The target is deoxyuridine 5'-triphosphate nucleotidohydrolase from Swinepox virus.

Target sequence: MSLYVKCVKLSNNAIIPNRSMSGSAGYDLYSAYSYTVKPYNRILVRTDICLMIPDKCYGRISPRSGLSLNYNIDIGGGVIDSDYRGEIGIVFINNGCSDFNIKVGDRIAQIIFERVEYPIMEEVKCLEDTERGNSGFGSSGM

Starting minibinder sequence: GRRRRRLRRLRRRFQRLAIKYLRKAVEELEEGELDIEELDKELKEEVAELVEEAPELAEYINVDASITFNEEQGIIAVMAIAEPNEDFDKDE

In silico complex, binder last:
């Protein structure tokens, strides 16, 4: 059964997210406005869209690899919950040493829709040991 | 002013229409009977009717409305917008 994301465009500058290739994980996100992002600064890039993401999924806003590699761009935050109805904003971080210019319609990030589970959190005093699987434990917080 | 307050009210009505049509599209899709072109036409007609109910605003705004379905991308998208045109602040 197919999943559908509902999108509301808030202006004519808004562009519906889309996957450029059939094998891409991410849907491109587009800027609805122009910006100049100074070195080592962050801004909120507005898309003029709202999304309704299906239950048991969330959206993860992720960097585009070319922008990350070539211009030192990162994305902050980026978790979009299925019950969020506000405008989609992109926390755009310029870790480069030069101004980065964004124009209306530029593809500045992507969103990946991921399935998620909501387990009941149970406090215990200790965890059961395992005979195998000491490798790859990555559960320490930071 | 009074014209901008009227615009905000119209925009809220447009948003309610957008939600209505998204819901209709999903219902029709689930029943296997989605006609997106007919829904688009109906949406445009209802948007036009709302503008006609506010004739004092109509000549000062640009209006656009559409609903689309991209089956390959899995996205149903709606737009119902009203924006001030160049004359919006004139006459005062």
């Amino acid at each position: 059964m197919s999943l559908y994301v509902k999108c509301v465009k808030l202006s004519n500058n808004a562009i519906i997210p889309n996957r450029s290739m059939s094998g891409s994980a991410g849907y491109d996100l587009y800027s609805a406005y122009s910006y100049t992002v100074k070195p080592y600064n962050r801004i909120l890039v507005r898309t003029d869209i709202c999304l309704m993401i299906p239950d048991k999924c969330y959206g993860r806003i992720s960097p585009r690899s070319g922008l990350s590699l070539n211009y030192n761009i990162d994305i902050g935050g980026g978790v979009i919950d299925s019950d969020y109805r506000g405008e989609i904003g992109i926390v755009f971080i310029n870790n480069g040493c030069s101004d980065f210019n964004i124009k209306v319609g530029d593809r500045i990030a992507q969103i990946i829709f991921e399935r998620v589970e909501y387990p009941i959190m149970e406090e215990v005093k200790c965890l059961e040991d395992t005979e195998r699987g000491n490798s790859g434990f990555g559960s320490s917080g930071m | 002013g009074r014209r901008r307050r009227r615009l905000r009210r119209l925009r809220r009505r447009f948003q309610r229409l957008a939600i209505k049509y998204l819901r209709k599209a999903v219902e029709e899709l689930e029943e296997g009977e989605l006609d997106i072109e007919e829904l688009d036409k109906e949406l445009k007609e209802e948007v036009a009717e709302l503008v006609e109910e506010a004739p004092e605003l109509a000549e000062y705004i640009n209006v656009d409305a559409s609903i689309t379905f991209n089956e390959e991308q899995g996205i149903i998208a709606v737009m119902a917008i009203a924006e001030p045109n160049e004359d919006f602040d004139k006459d005062e």

All structures and binding effects described here are computed predictions, not experimental measurements.

## Mutant 1: F69Y, V78L

Introducing F69Y and V78L into the starting binder gives a large predicted loss in binding. Originally, F69 on the binder's first strand rests against target Y4. V78, on the second strand, forms backbone hydrogen bonds with target C7 and K9 and contacts V8. The mutant cannot be placed reliably on the target. An added hydroxyl or a longer side chain may disturb the fit, but the two effects cannot be separated. The starting design remains the current lead.

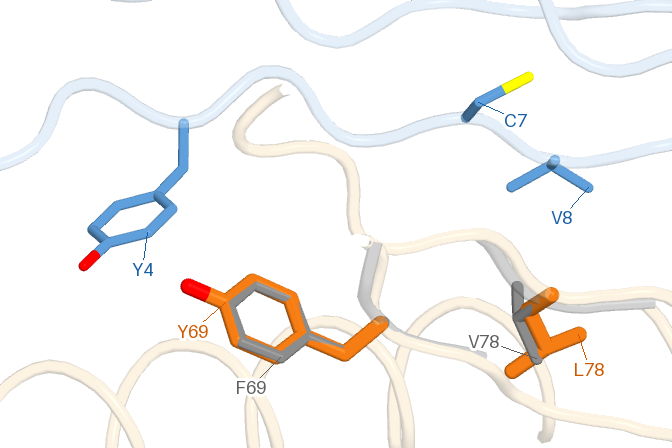
V78L and F69Y are shown with target Y4, C7 and V8, with old side chains in gray, new ones in orange and target residues in blue. These views use one predicted model apiece and draw its polar contacts as dashes; the description keeps to bonds found in a majority of the models.

## Mutant 2: R6L, D64N

R6L with D64N is predicted to improve binding. On the first strand, D64 only grazes target N12, whereas N64 hydrogen-bonds to it, plausibly because an amide can donate as well as accept. Binder position 6, in the first helix, has no lasting target contact before or after. Binder E30 also gains a contact with target M1. The new hydrogen bond is an attractive explanation, though D64N is not tested alone. Both mutations enter the current lead.

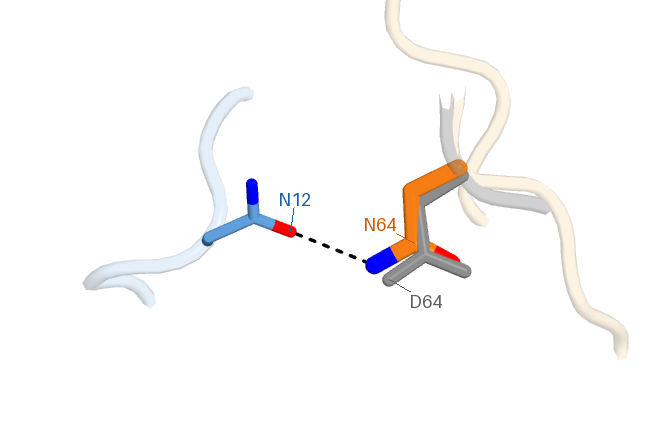
D64N is shown with target N12.

## Mutant 3: I19F, R23Q, V26A

The helix mutations I19F, R23Q and V26A leave predicted binding essentially unchanged. F19 reaches target V8, M52 and R85, where I19 had no stable partner. Q23 now brushes target M52, while A26 retains little of valine's contact with target K6.

Binder A18 and L22 gain contacts with target V8, and L22 also meets target M52, but binder E30 loses target M1 and binder V78 loses target V8. These shifts may cancel out, and the mutations are not adopted.

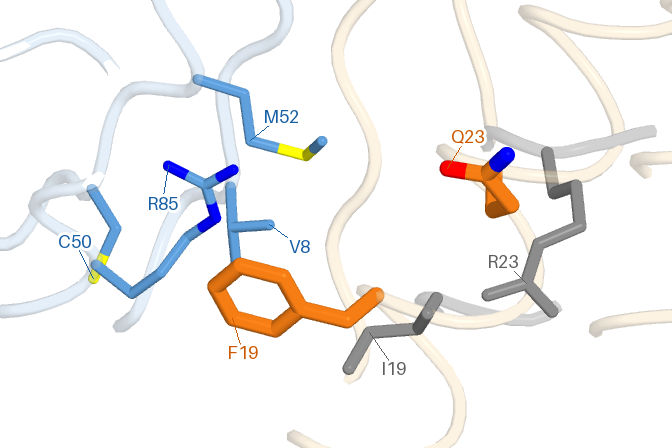
I19F and R23Q are shown with target V8, C50, M52 and R85.

## Mutant 4: E72Q, I76S

E72Q and I76S are predicted to impair binding severely. In the current lead, loop residue E72 hardly reaches target R19, while I76 pairs its backbone with target V5 and C7. No dependable arrangement emerges for the mutant. Serine can make the same backbone bonds but favors strand structure less than isoleucine, so it may loosen the pairing. Neither mutation is kept.

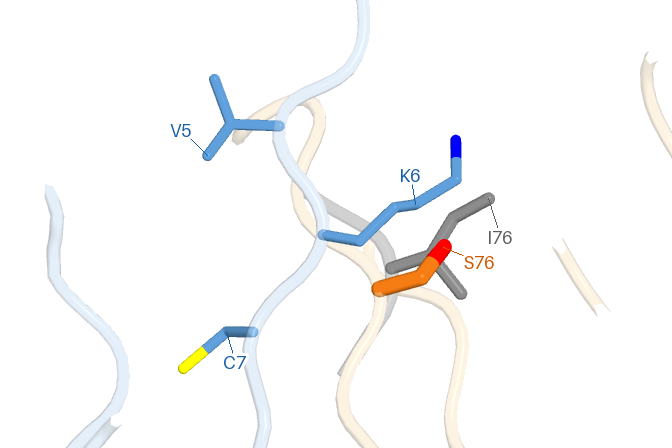
I76S is shown with target V5, K6 and C7.

## Mutant 5: Q73S, V78I, I81H

A large predicted loss follows from Q73S, V78I and I81H. Loop residue Q73 normally lies against target N18 and R19, hydrogen-bonds to the R19 backbone and uses its own backbone to bond with target Y27. V78 pairs with the target strand, and I81 covers target L10 and S11. The mutant's placement is uncertain. Serine may be too short or histidine too polar, and isoleucine could also contribute. The current lead stands.

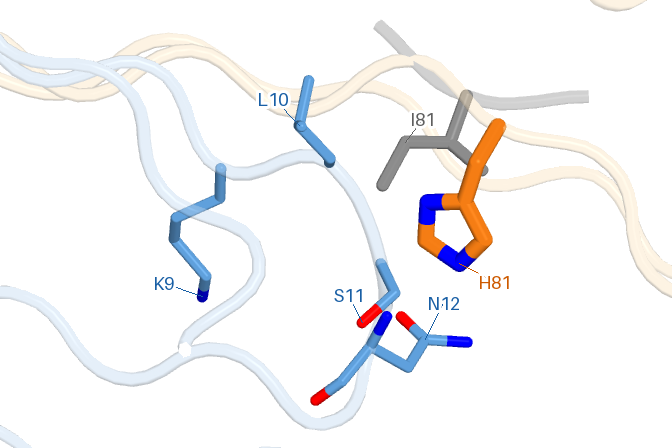
I81H is shown with target K9, L10, S11 and N12.

## Mutant 6: I19F, L22I, T68S, N70S

Together, I19F, L22I, T68S and N70S give a predicted gain. F19 settles against target M52, adding a contact that I19 lacked, and aromatic rings generally pack well with methionine. Little else changes: I22 keeps leucine's contact with target K6, S68 skims target I16 as threonine did, and position 70 stays unengaged.

F19 is the visible difference, but it also appears in the neutral mutant 3, so its companions may matter. All four mutations join the current lead.

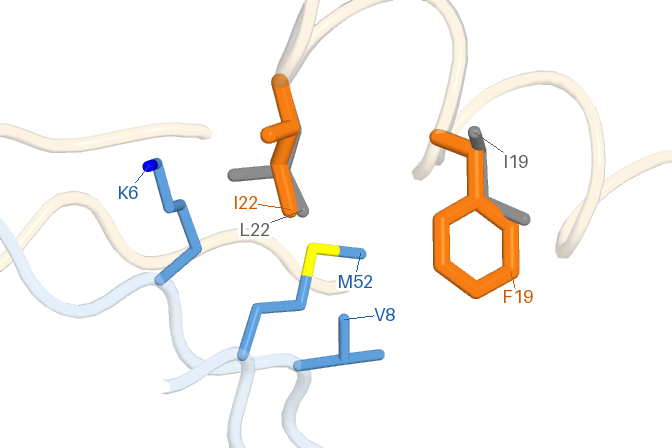
L22I and I19F are shown with target K6, V8 and M52.

## Mutant 7: I76E, V78E

The pair I76E and V78E brings a large predicted loss. I76 and V78 supply backbone hydrogen bonds along target V5, C7 and K9, and with glutamates there the model finds no convincing complex. Despite the nearby target lysines, two negative charges on the same strand face may repel each other and be costly to shield from water. Both mutations are dropped.

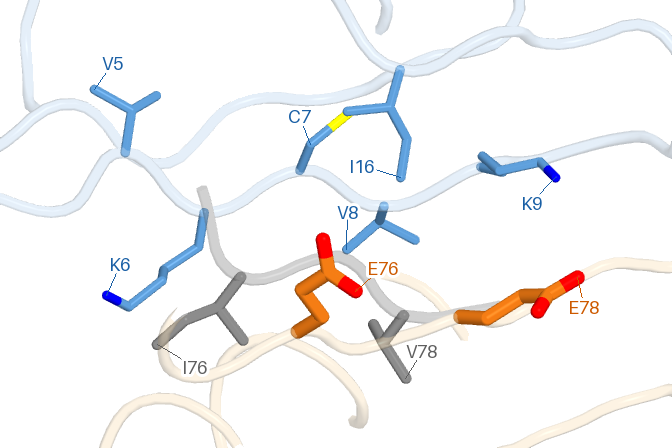
V78E and I76E are shown with target V5 through K9 and I16.

## Mutant 8: I22F, G74N, V78L, I81S

Combining I22F, G74N, V78L and I81S is predicted to impair binding greatly. In the current lead, I22 contacts target K6, G74 and V78 pair with the target strand, and I81 lies on target L10 and S11. The mutant has no trustworthy pose, so new contacts cannot identify a cause. V78L also features in the loss of mutant 1, again in company. Nothing is carried forward.

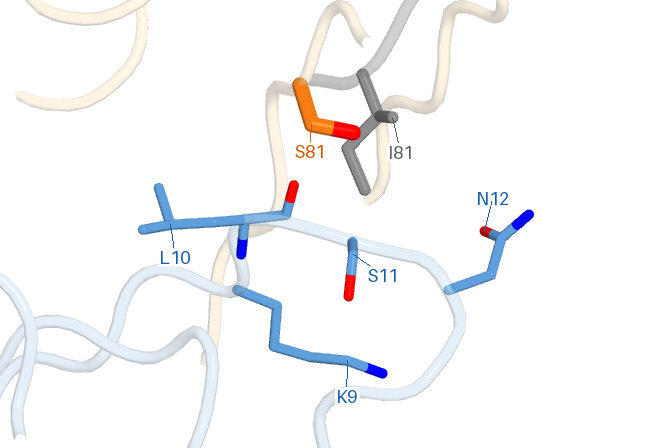
I81S is shown with target K9, L10, S11 and N12.

## Mutant 9: G74W, I76V, V78W

With G74W, I76V and V78W, the predicted loss is large. These three positions form the ladder of backbone hydrogen bonds to target V5, C7 and K9. Two tryptophans may be too bulky for the strands to approach closely, although the mutant's position is too doubtful to confirm this. The current lead is retained.

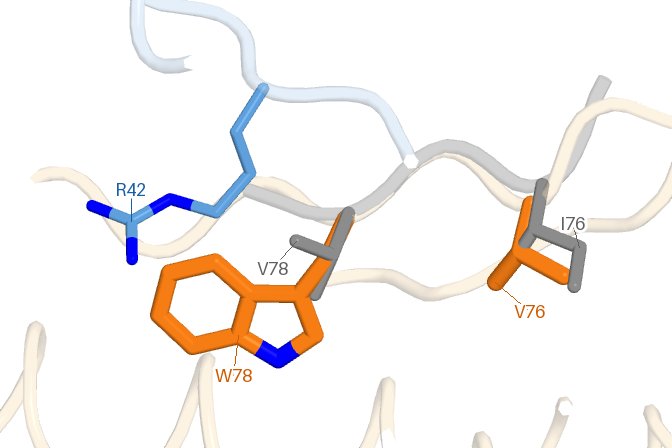
V78W and I76V are shown with target R42, with the current lead superimposed on the mutant's pose.

## Mutant 10: V26L, Q73D

V26L plus Q73D is predicted to impair binding sharply. V26 makes only a glancing contact with target K6 in the current lead, whereas Q73 engages target N18, R19 and Y27. The mutant has no well-defined binding mode. Aspartate is shorter than glutamine and lacks its side-chain hydrogen-bond donor, while leucine could crowd the helix against the target. Neither is adopted.

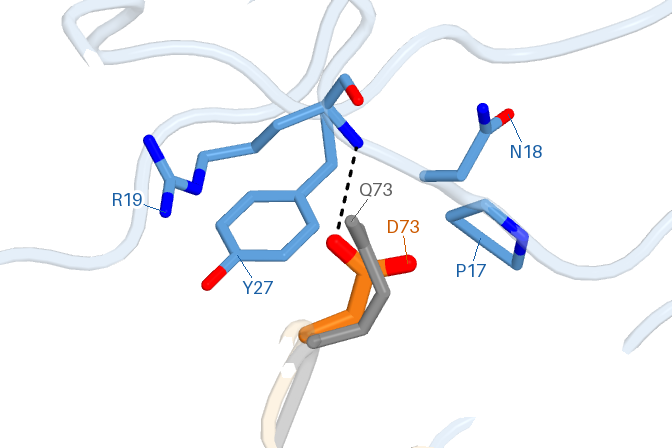
Q73D is shown with target P17, N18, R19 and Y27.

## Mutant 11: I75V, I76Q, I81Y

I75V, I76Q and I81Y produce a large predicted loss. Before mutation, I75 nestles against target I16 and Y27, I76 pairs with target V5 and C7, and I81 meets target L10 and S11. No replacement contacts can be assigned with confidence. Making these side chains respectively smaller, more polar and bulkier may spoil the strand's nonpolar fit. All three isoleucines stay.

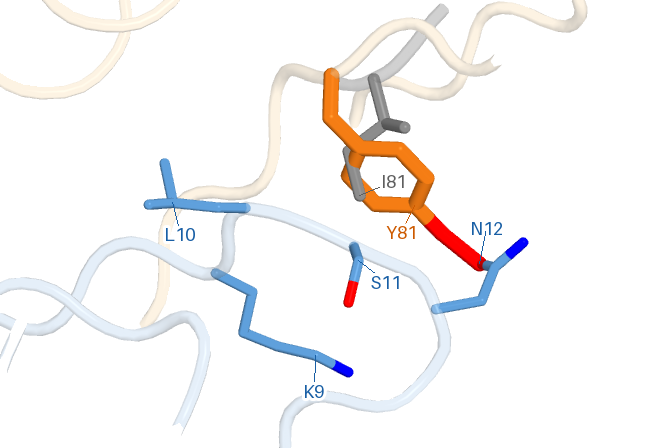
I81Y is shown with target K9, L10, S11 and N12.

## Mutant 12: F19L, I22Y, G74V

The model predicts a large loss for F19L, I22Y and G74V. F19 and I22 ordinarily contact target M52 and K6, and G74 shares a backbone hydrogen bond with target V5. The mutant docks ambiguously. Position 74 may need glycine's small size or flexibility, consistent with the asparagine and tryptophan mutants, but the helix mutations could also contribute. The current lead is unchanged.

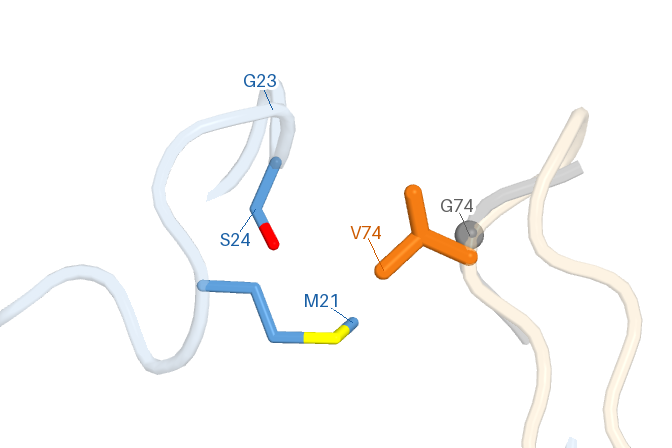
G74V is shown with target M21, G23 and S24, with the current lead overlaid on the mutant's pose.

## Mutant 13: F69M, I76L

F69M and I76L are roughly neutral for predicted binding. M69 contacts target Y4 as phenylalanine did, and L76 preserves the backbone bonds to target V5 and C7 while adding contact with K6. Binder A18, F19 and I75 pick up target V8, R85 and P17 respectively, but binder V78 loses target V8. Both mutated sites seem to tolerate these nonpolar substitutes, yet the extra contacts bring no net advantage and the current lead stays.

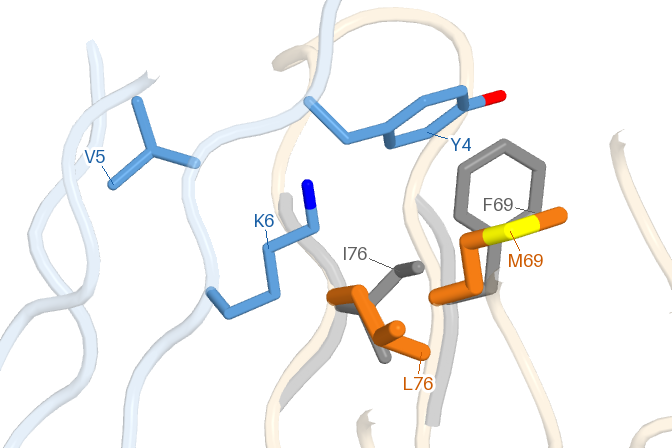
I76L and F69M are shown with target Y4, V5 and K6.

## Mutant 14: R23Q, V26A, L57I

R23Q, V26A and L57I are predicted to improve binding. Q23 hydrogen-bonds to target K6, where R23 had no persistent contact. Replacing a positive charge with a neutral acceptor should suit a neighboring lysine. A26 contacts target K6 more fully than valine did and forms a backbone hydrogen bond to target Y4, suggesting that the smaller residue lets the helix sit closer. Loop position 57 remains out of steady contact.

R23Q and V26A also occur in the neutral mutant 3, so their effect may depend on the surrounding sequence, including L57I. All three mutations pass into the current lead.

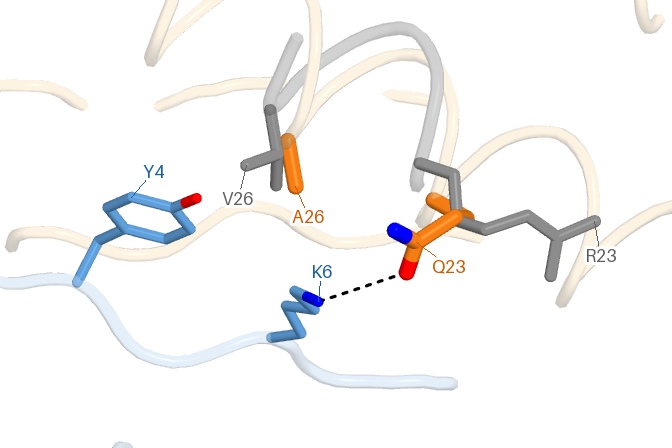
V26A and R23Q are shown with target Y4 and K6.

## Mutant 15: A26Y, E31W, I76W, I81E

A26Y, E31W, I76W and I81E cause a large predicted loss. In the current lead, A26 and I76 both adjoin target Y4, I81 spans target L10 to N12, and E31 has no regular target partner. The mutant complex is too uncertain to interpret. Large rings at 26 and 76 may overcrowd target Y4, while glutamate would sacrifice nonpolar packing at 81. The set is discarded.

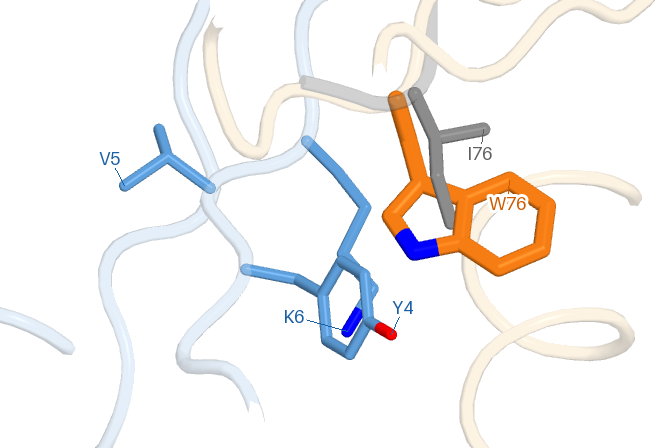
I76W is shown with target Y4, V5 and K6.

## Mutant 16: A26L, Q73T

A26L with Q73T is predicted to impair binding heavily. A26 fits against target Y4 and K6, and Q73 contacts target N18 and hydrogen-bonds with R19 and Y27. The mutant yields no credible pose. As in mutant 10, a larger residue at 26 accompanies a shorter one at 73, so crowding and lost reach are both possible. The current lead keeps A26 and Q73.

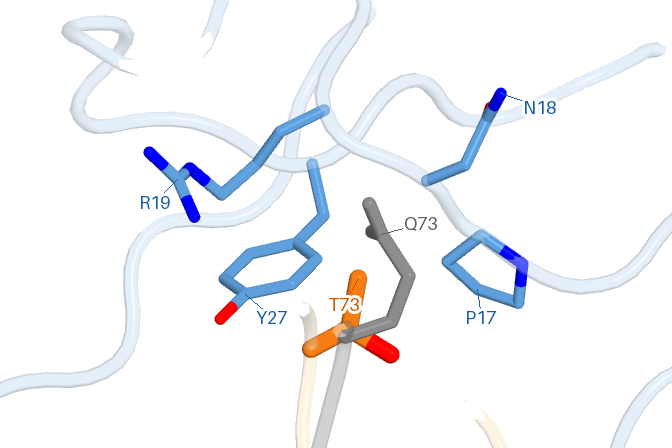
Q73T is shown with target P17, N18, R19 and Y27.

## Mutant 17: E31W, N64Q, G74W

For E31W, N64Q and G74W, the outcome is a large predicted loss. E31 has no stable target contact, N64 hydrogen-bonds to target N12, and G74 pairs with target V5. The mutant's contacts cannot be established. Every replacement of G74 has accompanied a large loss, which points toward crowding there, although the longer amide at 64 might also miss its partner. None is retained.

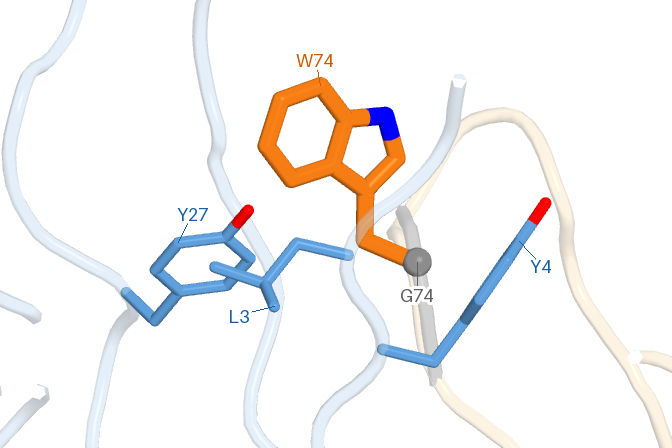
G74W is shown with target L3, Y4 and Y27.

## Mutant 18: Q73N, A77K

Q73N and A77K are predicted to impair binding severely. Q73 bonds with target R19 and Y27, and A77 tucks against target I16. The model cannot settle on a placement for the mutant. Asparagine preserves the amide but shortens its reach, and lysine puts a long, charged chain where a methyl group met a nonpolar surface. Either could be responsible, and the current lead holds.

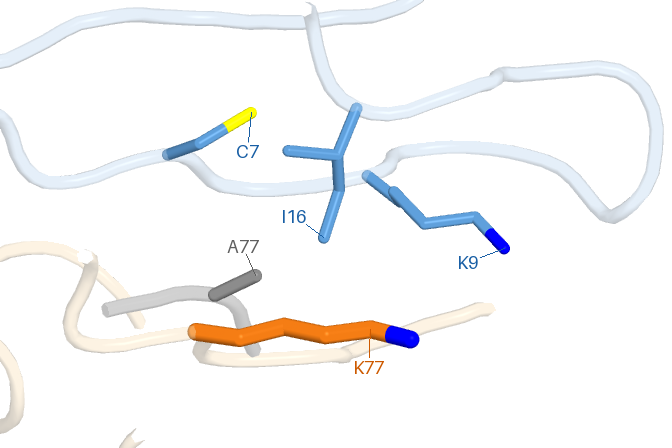
A77K is shown with target C7, K9 and I16.

## The resulting design

Mutant 14 is the best design overall, with a large predicted gain over the start and a confidently modelled interface. It carries R6L, I19F, L22I, R23Q, V26A, L57I, D64N, T68S and N70S.

Final sequence: GRRRRLLRRLRRRFQRLAFKYIQKAAEELEEGELDIEELDKELKEEVAELVEEAPEIAEYINVNASISFSEEQGIIAVMAIAEPNEDFDKDE

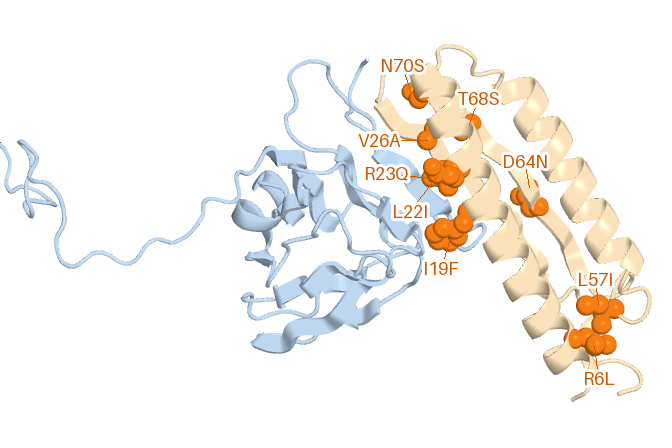
The whole final complex is shown with the target in pale blue, the binder in pale orange and side chains that differ from the start as orange spheres.

## What the predictions favor

The predictions favor a binder strand whose backbone at G74, I76 and V78 pairs with target V5, C7 and K9. Glycine appears preferred at 74, isoleucine or leucine at 76, and valine at 78. Nonpolar side chains complete the fit: I75 against target I16, P17 and Y27, a small A77 against target I16, M79 along target K9, and I81 over target L10 to N12. Glutamine at 73 anchors the preceding loop to target N18, R19 and Y27.

The predicted gains arise around this strand, always from grouped mutations. They support an aromatic residue at 19 for target M52, an aliphatic one at 22 and a neutral amide at 23 for target K6, alanine at 26 near target Y4, and asparagine at 64 for target N12. Binder L29 and E30 also engage target Y4, and binder E83 hydrogen-bonds to target N12.

Every large predicted loss includes a mutation within binder positions 73 to 78, though none is tested alone. The predictions therefore argue against shortening Q73, replacing G74, putting polar, charged or bulky residues at 76 to 78, and even modestly enlarging V78. More tentatively, they favor keeping position 26 small and position 81 aliphatic.